Interviewer: The target is 3-oxoacyl-[acyl-carrier-protein] reductase, possibly one domain of it: MRAAGWGRIVNVISTSVREPIPGIGVSNTTRGAVASWAKTLAGELAPFGITVNNVLPGATRTPRIEQIVAARAQKSGRPLAEMQRAMEAEVPMQRFADPAEIAAAVAFLASPAASYITGVSLPVDGGRLRSL
The starting design is a 78-residue minibinder: MDLDALARRVAERVRRGDRLLILVDAPEEIVEAFRPEPESEDPVRLYSGEIDGERKVMVVGPLELIAELLERIREALR

Predicted starting complex, target first:
């Protein structure tokens, strides 16, 4: 690592859909556990000019989200288009993201321009997450 | 998959001045946006070449394997 000059580690944390079985807690893979790991690693690697950051995508237009929409529509007996609109309406920006919008955030954090940004988690979710 | 061998390949490229880019748990659609040149097809994938105007070694994989790989990269660079 010392010989590298600088580098970038970017974690992409697919989040809220991974609601674990109720009962909590310590065994769950969550953004908190990854954020802790990233924060520790960021401090260790900072002297070498290596940054460590997380991207937290919201609902993104992928085959995965299409499957989720279809499953919920089937379970509720609602038309697919109505279910998709309802799920998009839960996002403040009223739409799912394109993968390119997530990739742009990753590309920025991976670029030389992000040289002083390390140890942070960046939501890219159209305003879905309200907590600081 | 031989994580020791992969770590040595990464370490050698880092020593030669390649910038290290590691993407953890990145979906395929996001990885493809970087237009990488593939070198490996295992659960931890290695890519190389010019990415965003810089010579990089890019590693993509799941969190658990990347965490272990990082320990081995550190050992290889020690």
């Amino acid at each position: 690592m010392r010989a590298a000059g600088w580098g970038r580690i970017v974690n992409v944390i697919s989040t809220s859909v991974r609601e674990p079985i109720p009962g909590i807690g310590v065994s769950n893979t969550t953004r908190g556990a990854v954020a802790s790991w990233a924060k520790t690693l960021a401090g260790e690697l900072a002297p070498f000019g290596i940054t460590v950051n997380n991207v937290l995508p919201g609902a993104t237009r992928t085959p995965r989200i299409e499957q989720i929409v279809a499953a919920r529509a089937q379970k509720s007996g609602r038309p697919l288009a109505e279910m998709q609109r309802a799920m998009e309406a839960e996002v403040p920006m009223q739409r799912f993201a394109d993968p390119a919008e997530i990739a742009a955030a990753v590309a920025f954090l991976a670029s030389p321009a992000a040289s002083y940004i390390t140890g942070v988690s960046l939501p890219v979710d159209g305003g879905r997450l309200r907590s600081l | 998959m031989d994580l020791d061998a992969l770590a040595r390949r990464v370490a050698e490229r880092v020593r030669r001045g390649d910038r290290l880019l590691i993407l953890v748990d990145a979906p395929e659609e996001i990885v493809e946006a970087f237009r990488p040149e593939p070198e490996s097809e295992d659960p931890v994938r290695l890519y190389s070449g010019e990415i965003d105007g810089e010579r990089k070694v890019m590693v993509v994989g799941p969190l658990e394997l990347i965490a272990e790989l990082l320990e081995r990269i550190r050992e290889a660079l020690r």

Interviewer: Where does the binder sit?

Designer: Its first strand, R19 to V24, runs beside the target strand G7 to V12, with backbone hydrogen bonds from L20, I22 and V24. Helix 2 places E29 on the target's T62 and P99, I30 on I102 and A103, and F34 on V106 and A107. Helix 3 lays L63, A67 and L70 against W37, and R74 forms a salt bridge with E44. All of this is modelled: structures and shifts in affinity alike are computed, and no experiment has confirmed them.

Interviewer: The first candidate is D42G/L63R. D42 is in a loop and L63 is on helix 3. What happens?

Designer: The pair is expected to enhance affinity, so both mutations join the incumbent. Residue 42 has no steady target contact before or after. Residue 63 rests on the target's W37 either way. A positively charged arginine can sit well against an aromatic ring, which may help, but the two changes are not separated.

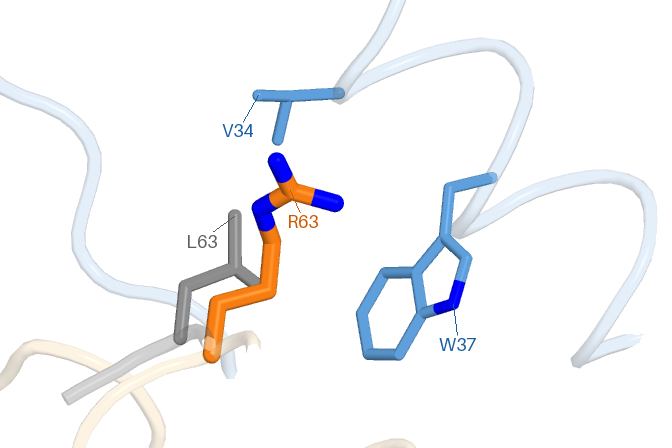
Close-up of L63R, with the old side chain gray, the new one orange and the target's V34 and W37 blue. Throughout, dashed lines are the polar contacts of just the one model drawn; the description keeps to bonds found in a majority of the models.

Interviewer: Now R19S/R63G, which trims one residue on strand 1 and one on helix 3.

Designer: A sharp reduction in affinity is predicted, and the incumbent stays. R19 covers the target's W6, while S19 only grazes W6 and R8. R63 sits on W37, but G63 has just faint contact with T30 and V34. The binder shifts: L21 swaps R8 and A110 for V10 and V106, and I22 loses its backbone bond to R8. Probably two small residues leave too little surface to hold the original placement.

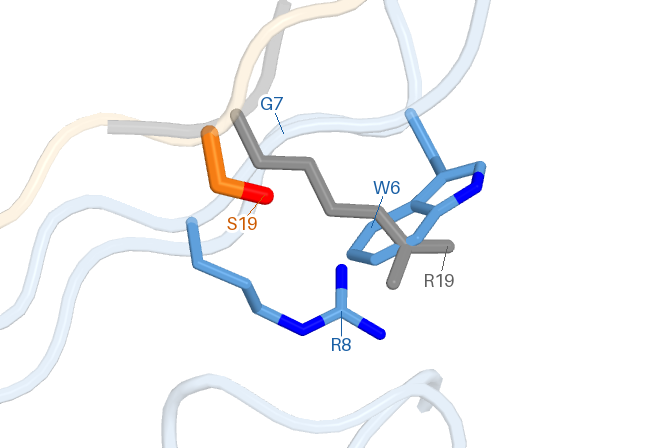
Close-up of R19S, the old binder laid onto the new pose, with the target's W6, G7 and R8.

Interviewer: What about L23H/I30R, on strand 1 and helix 2?

Designer: This candidate is expected to reduce affinity greatly, so it is dropped. In the incumbent, L23 lightly touches the target's V10 and V106, and I30 sits against P99, I102 and A103. With both mutations, the model finds no placement it can trust, so there are no new contacts to read. A likely factor is the charge that arginine brings to a greasy patch.

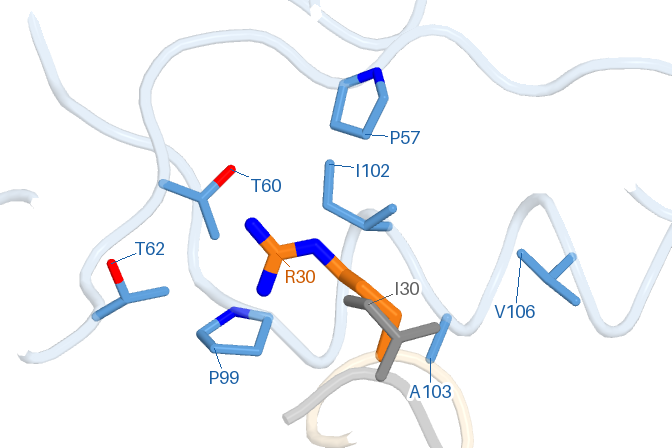
Close-up of I30R, the variant laid onto the earlier design's pose, with the target's P57, T60, T62, P99, I102, A103 and V106.

Interviewer: Helix 2 again, with E29I/I30K, which puts the greasy residue at 29 and the charged one at 30.

Designer: Affinity is again predicted to fall a long way, and the incumbent stands. I29 takes over I102 and A103 but gives up T62 and P99, while K30 barely reaches A103. The pose moves, costing P27 its contact with V12 and F34 its contacts with V106 and A107. Lysine's charge seems ill suited to the oily surface that I30 covers.

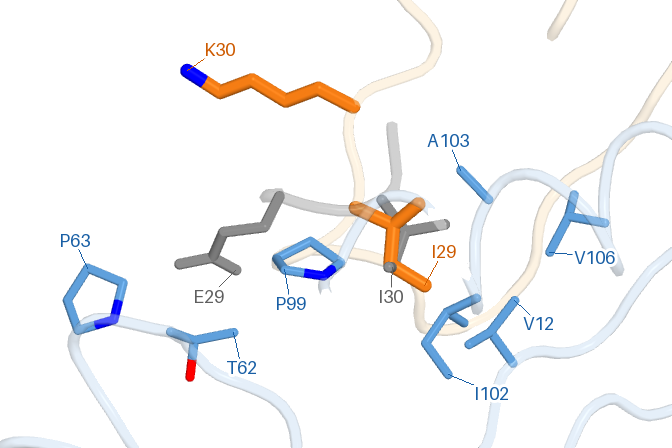
Close-up of E29I and I30K, with the target's V12, T62, P63, P99, I102, A103 and V106.

Interviewer: The next candidate is K56H/L70I, one residue on strand 3 and one on helix 3.

Designer: It is expected to enhance affinity, and both mutations are carried forward. K56 grazes the target's W6 and A110, and H56 keeps only the touch on A110. Residue 70 stays on I9 as leucine or isoleucine. Elsewhere, R19 now meets P112 and E29 adds P63. Those extra contacts may contribute, but nothing shows which mutation matters.

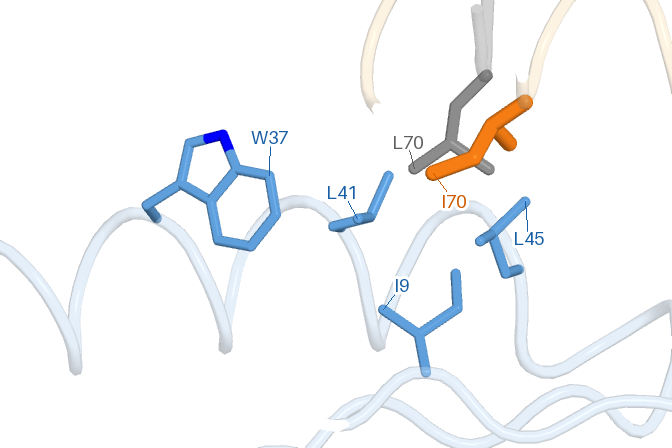
Close-up of L70I, with the target's I9, W37, L41 and L45.

Interviewer: How about L6I/E28P, in helix 1 and at the start of helix 2?

Designer: Affinity is expected to stay about the same, so the incumbent is kept. Neither position has a steady target contact before or after, which probably explains why so little changes.

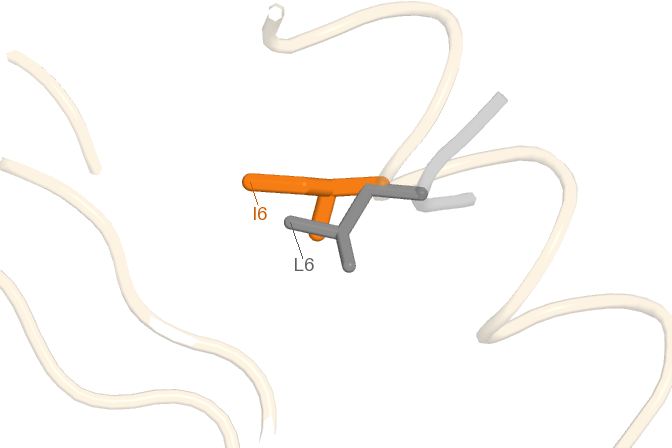
Close-up of L6I, with no target residue close enough to be drawn.

Interviewer: L21F/D25I enlarges a strand 1 residue and makes a loop residue greasy.

Designer: It is predicted to reduce affinity severely, and neither mutation is kept. L21 normally packs against the target's R8 and A110, and D25 just brushes V12. The model can't place the variant with confidence. Phenylalanine is bulkier than leucine and may not fit here, though D25I could also be at fault.

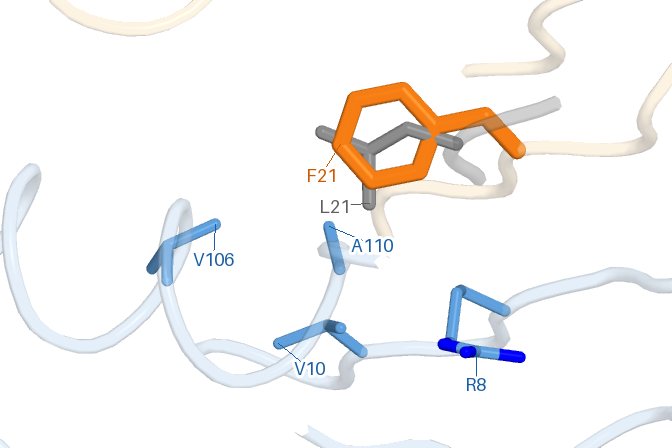
Close-up of L21F, with the target's R8, V10, V106 and A110.

Interviewer: Then A26T/E29N, in the loop and on helix 2.

Designer: Affinity is expected to drop, though less steeply than in the other losing candidates so far. The incumbent remains. T26 still rests on the target's V12, but N29 keeps only T62, where E29 also covers P63 and P99. V24 picks up W37. Asparagine is shorter than glutamate, which may explain the lost reach.

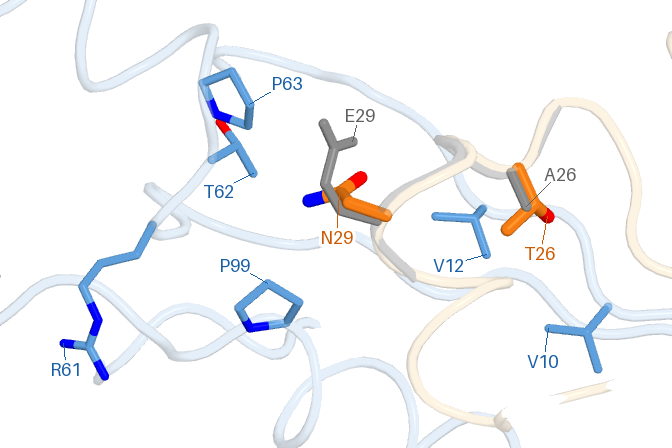
Close-up of E29N and A26T, with the target's V10, V12, R61, T62, P63 and P99.

Interviewer: L20N/D25F returns to strand 1 and the loop.

Designer: Affinity is predicted to be much reduced, so the incumbent holds. L20 pairs with the target's R8 through its backbone, and D25 lightly touches V12. No dependable pose comes back for the variant, so the contacts can't say which mutation does the damage. Trading a greasy leucine for polar asparagine is one plausible cause.

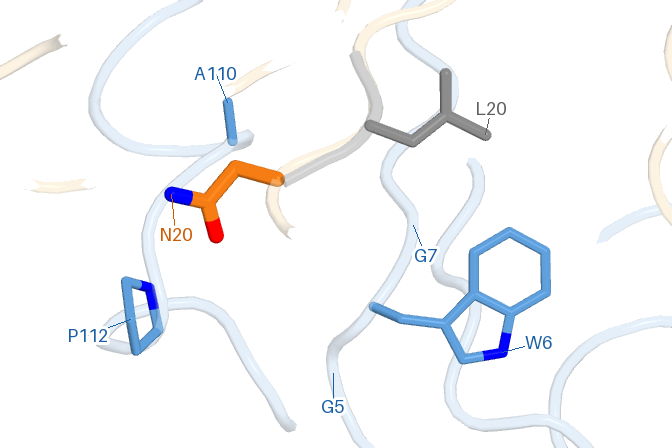
Close-up of L20N, the variant laid onto the earlier design's pose, with the target's G5, W6, G7, A110 and P112.

Interviewer: R19F/A33Q puts larger or greasier side chains on strand 1 and helix 2.

Designer: The prediction is a large loss of affinity, and the candidate is rejected. Yet contacts increase: F19 covers W6 as well as P112, and Q33 sits firmly on P99, A100 and A103, where A33 only grazes the last two. The contacts therefore don't explain the result. Crowding by the larger glutamine is a possibility, no more.

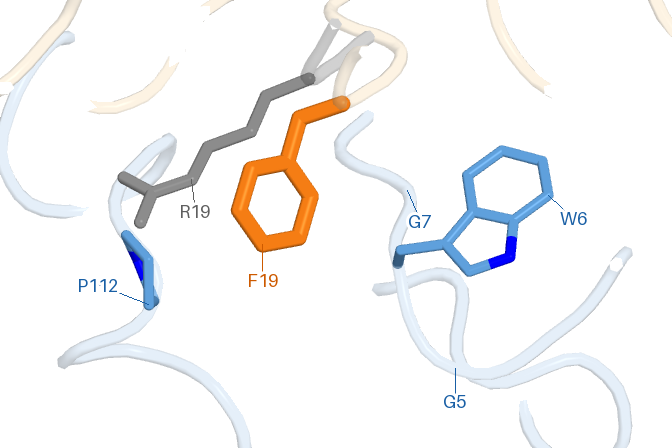
Close-up of R19F, with the target's G5, W6, G7 and P112.

Interviewer: L21M/L23I makes two greasy-for-greasy swaps on strand 1.

Designer: Even so, it is expected to reduce affinity substantially, and the incumbent is unchanged. M21 keeps the target's A110 but loses R8. I23 gains a firmer hold on V106, while P27 comes off V12. Methionine's longer, more flexible chain may suit this spot less well than leucine.

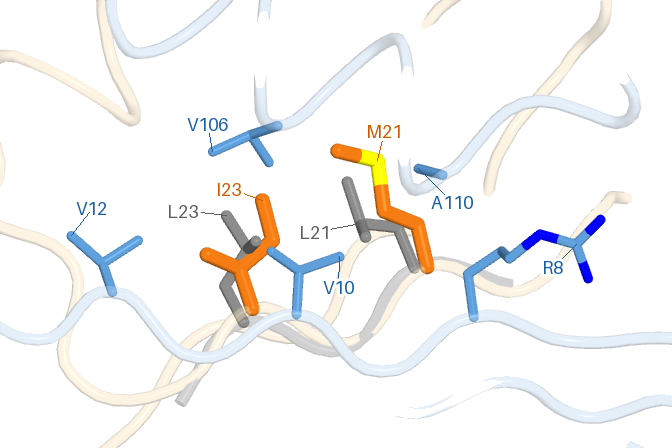
Close-up of L21M and L23I, with the target's R8, V10, V12, V106 and A110.

Interviewer: A26L/L77I enlarges the loop alanine and alters the end of helix 3.

Designer: Predicted affinity falls heavily, so neither change is retained. L26 hardly touches the target's V12, which A26 covers properly. I77 gains M1 and R74 regains its salt bridge with E44, but R19 loses P112. Leucine may simply be too large for the space beside V12.

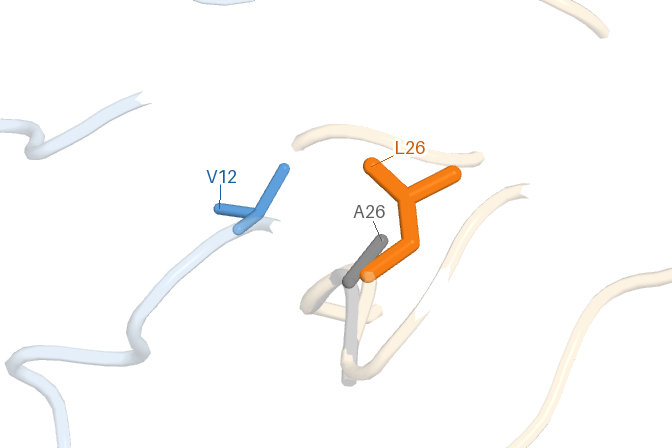
Close-up of A26L, with the target's V12.

Interviewer: A26L appears again in A26L/R63M, now with a helix 3 mutation.

Designer: This too is expected to reduce affinity by a wide margin, and the incumbent survives. Here L26 does stay on V12, and M63 covers V34 as well as W37. Against that, R19 loses P112 and E29 loses P99. Excess bulk at 26 remains a plausible cause, but losing arginine's charge at 63 could matter too.

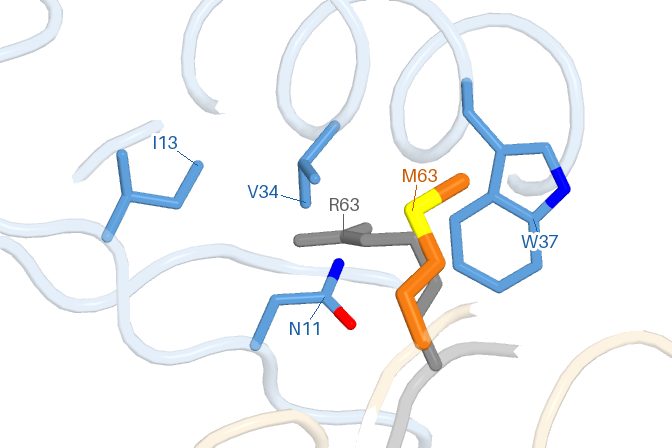
Close-up of R63M, with the target's N11, I13, V34 and W37.

Interviewer: L21M/I30Q pairs a strand 1 swap with a polar residue on helix 2.

Designer: A marked reduction in affinity is predicted, and the incumbent is kept. M21 again loses R8, and Q30 holds A103 but not I102. R19 drops P112 and F34 drops A103. I70 gains W37 and L41, and R74 gains E44, evidently without making up the difference. Polar glutamine looks like a poor match for greasy I102.

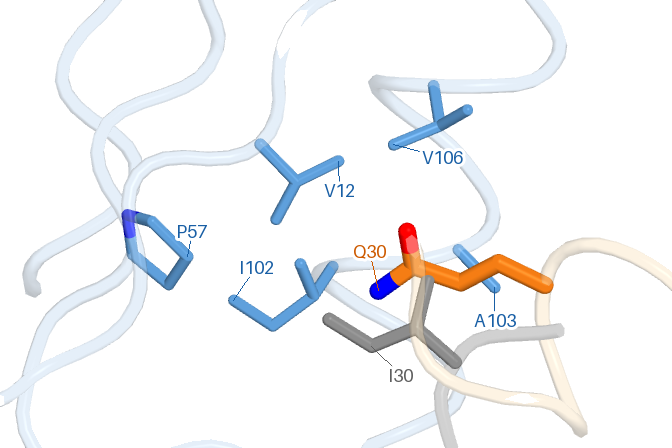
Close-up of I30Q, with the target's V12, P57, I102, A103 and V106.

Interviewer: D25S/E29P changes the loop and places a proline in helix 2.

Designer: It is expected to reduce affinity drastically, so it goes no further. E29 covers the target's T62, P63 and P99, but the variant has no reliable placement. Proline can disturb a helix, and it lacks glutamate's long polar chain. Either may contribute, as may D25S.

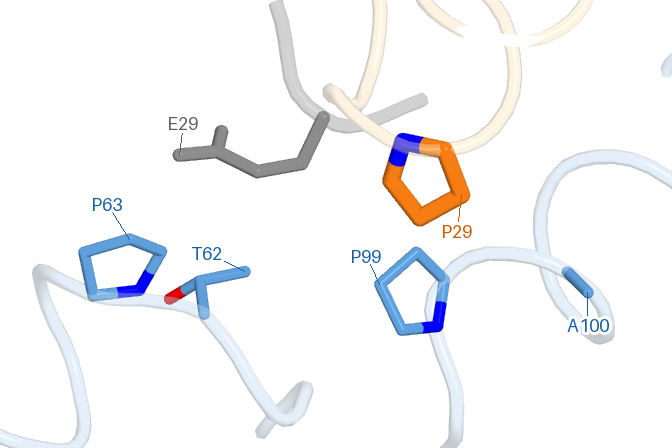
Close-up of E29P, the variant laid onto the earlier design's pose, with the target's T62, P63, P99 and A100.

Interviewer: And L21F/D25L, which brings back phenylalanine at 21 with a different partner?

Designer: Affinity is again predicted to be far lower, and the incumbent is untouched. This time there is a pose to read: F21 meets V106 and A110 but not R8, while L25 grazes V12 just as D25 does. R19 loses P112 and F34 loses A103. Phenylalanine's bulk may be pushing neighbours out of place.

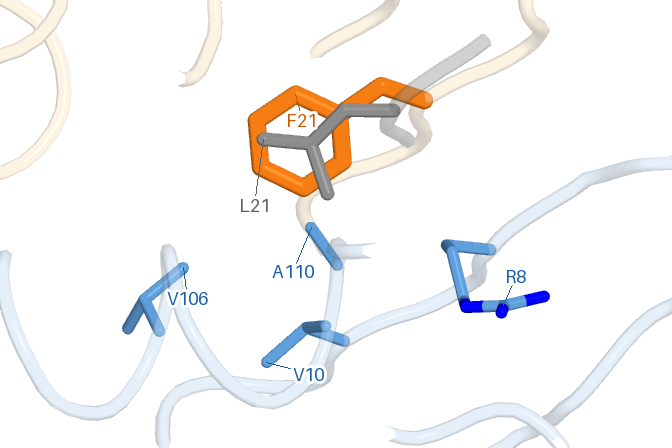
Close-up of L21F, with the target's R8, V10, V106 and A110.

Interviewer: Which design finishes best?

Designer: The incumbent carrying D42G/L63R/K56H/L70I, whose affinity is predicted to be far higher than the starting design's: MDLDALARRVAERVRRGDRLLILVDAPEEIVEAFRPEPESEGPVRLYSGEIDGERHVMVVGPRELIAELIERIREALR

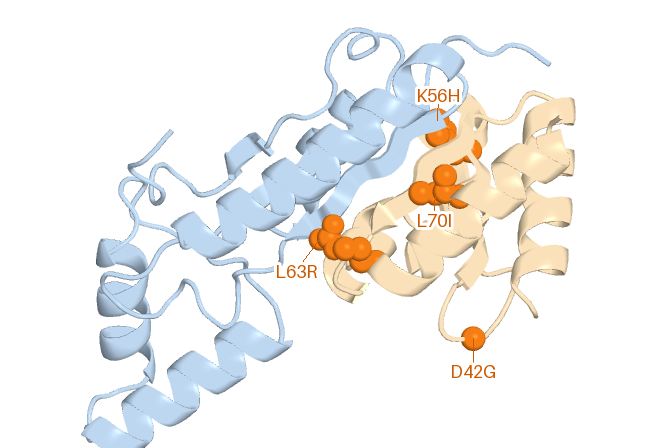
The whole final complex, with the target pale blue, the binder pale orange and the side chains that differ from the start shown as orange spheres.

Interviewer: What does this target want from a binder?

Designer: The predictions favor a strand that pairs with the target's R8, V10 and V12 through the backbones of L20, I22 and V24. On that strand, leucine at 21 is favored over phenylalanine or methionine, and arginine at 19 over serine or phenylalanine. In the loop, a small alanine at 26 seems to suit V12 better than leucine or threonine.

On helix 2, position 30 faces I102 and A103 and wants a greasy side chain: arginine, lysine and glutamine all accompany large predicted losses. Position 29 favors glutamate, which reaches T62, P63 and P99. F34 adds greasy cover over A103, V106 and A107. On helix 3, arginine at 63 suits W37, and isoleucine at 70 suits I9.

The doubt is that every candidate changes two residues at once, so no single mutation is proven responsible. D25 shows this best: all its replacements accompany large predicted losses, but always beside another suspect change. The safest reading is to avoid charge at 30, extra bulk at 21 and 26, and the assumption that more contacts mean a higher predicted affinity.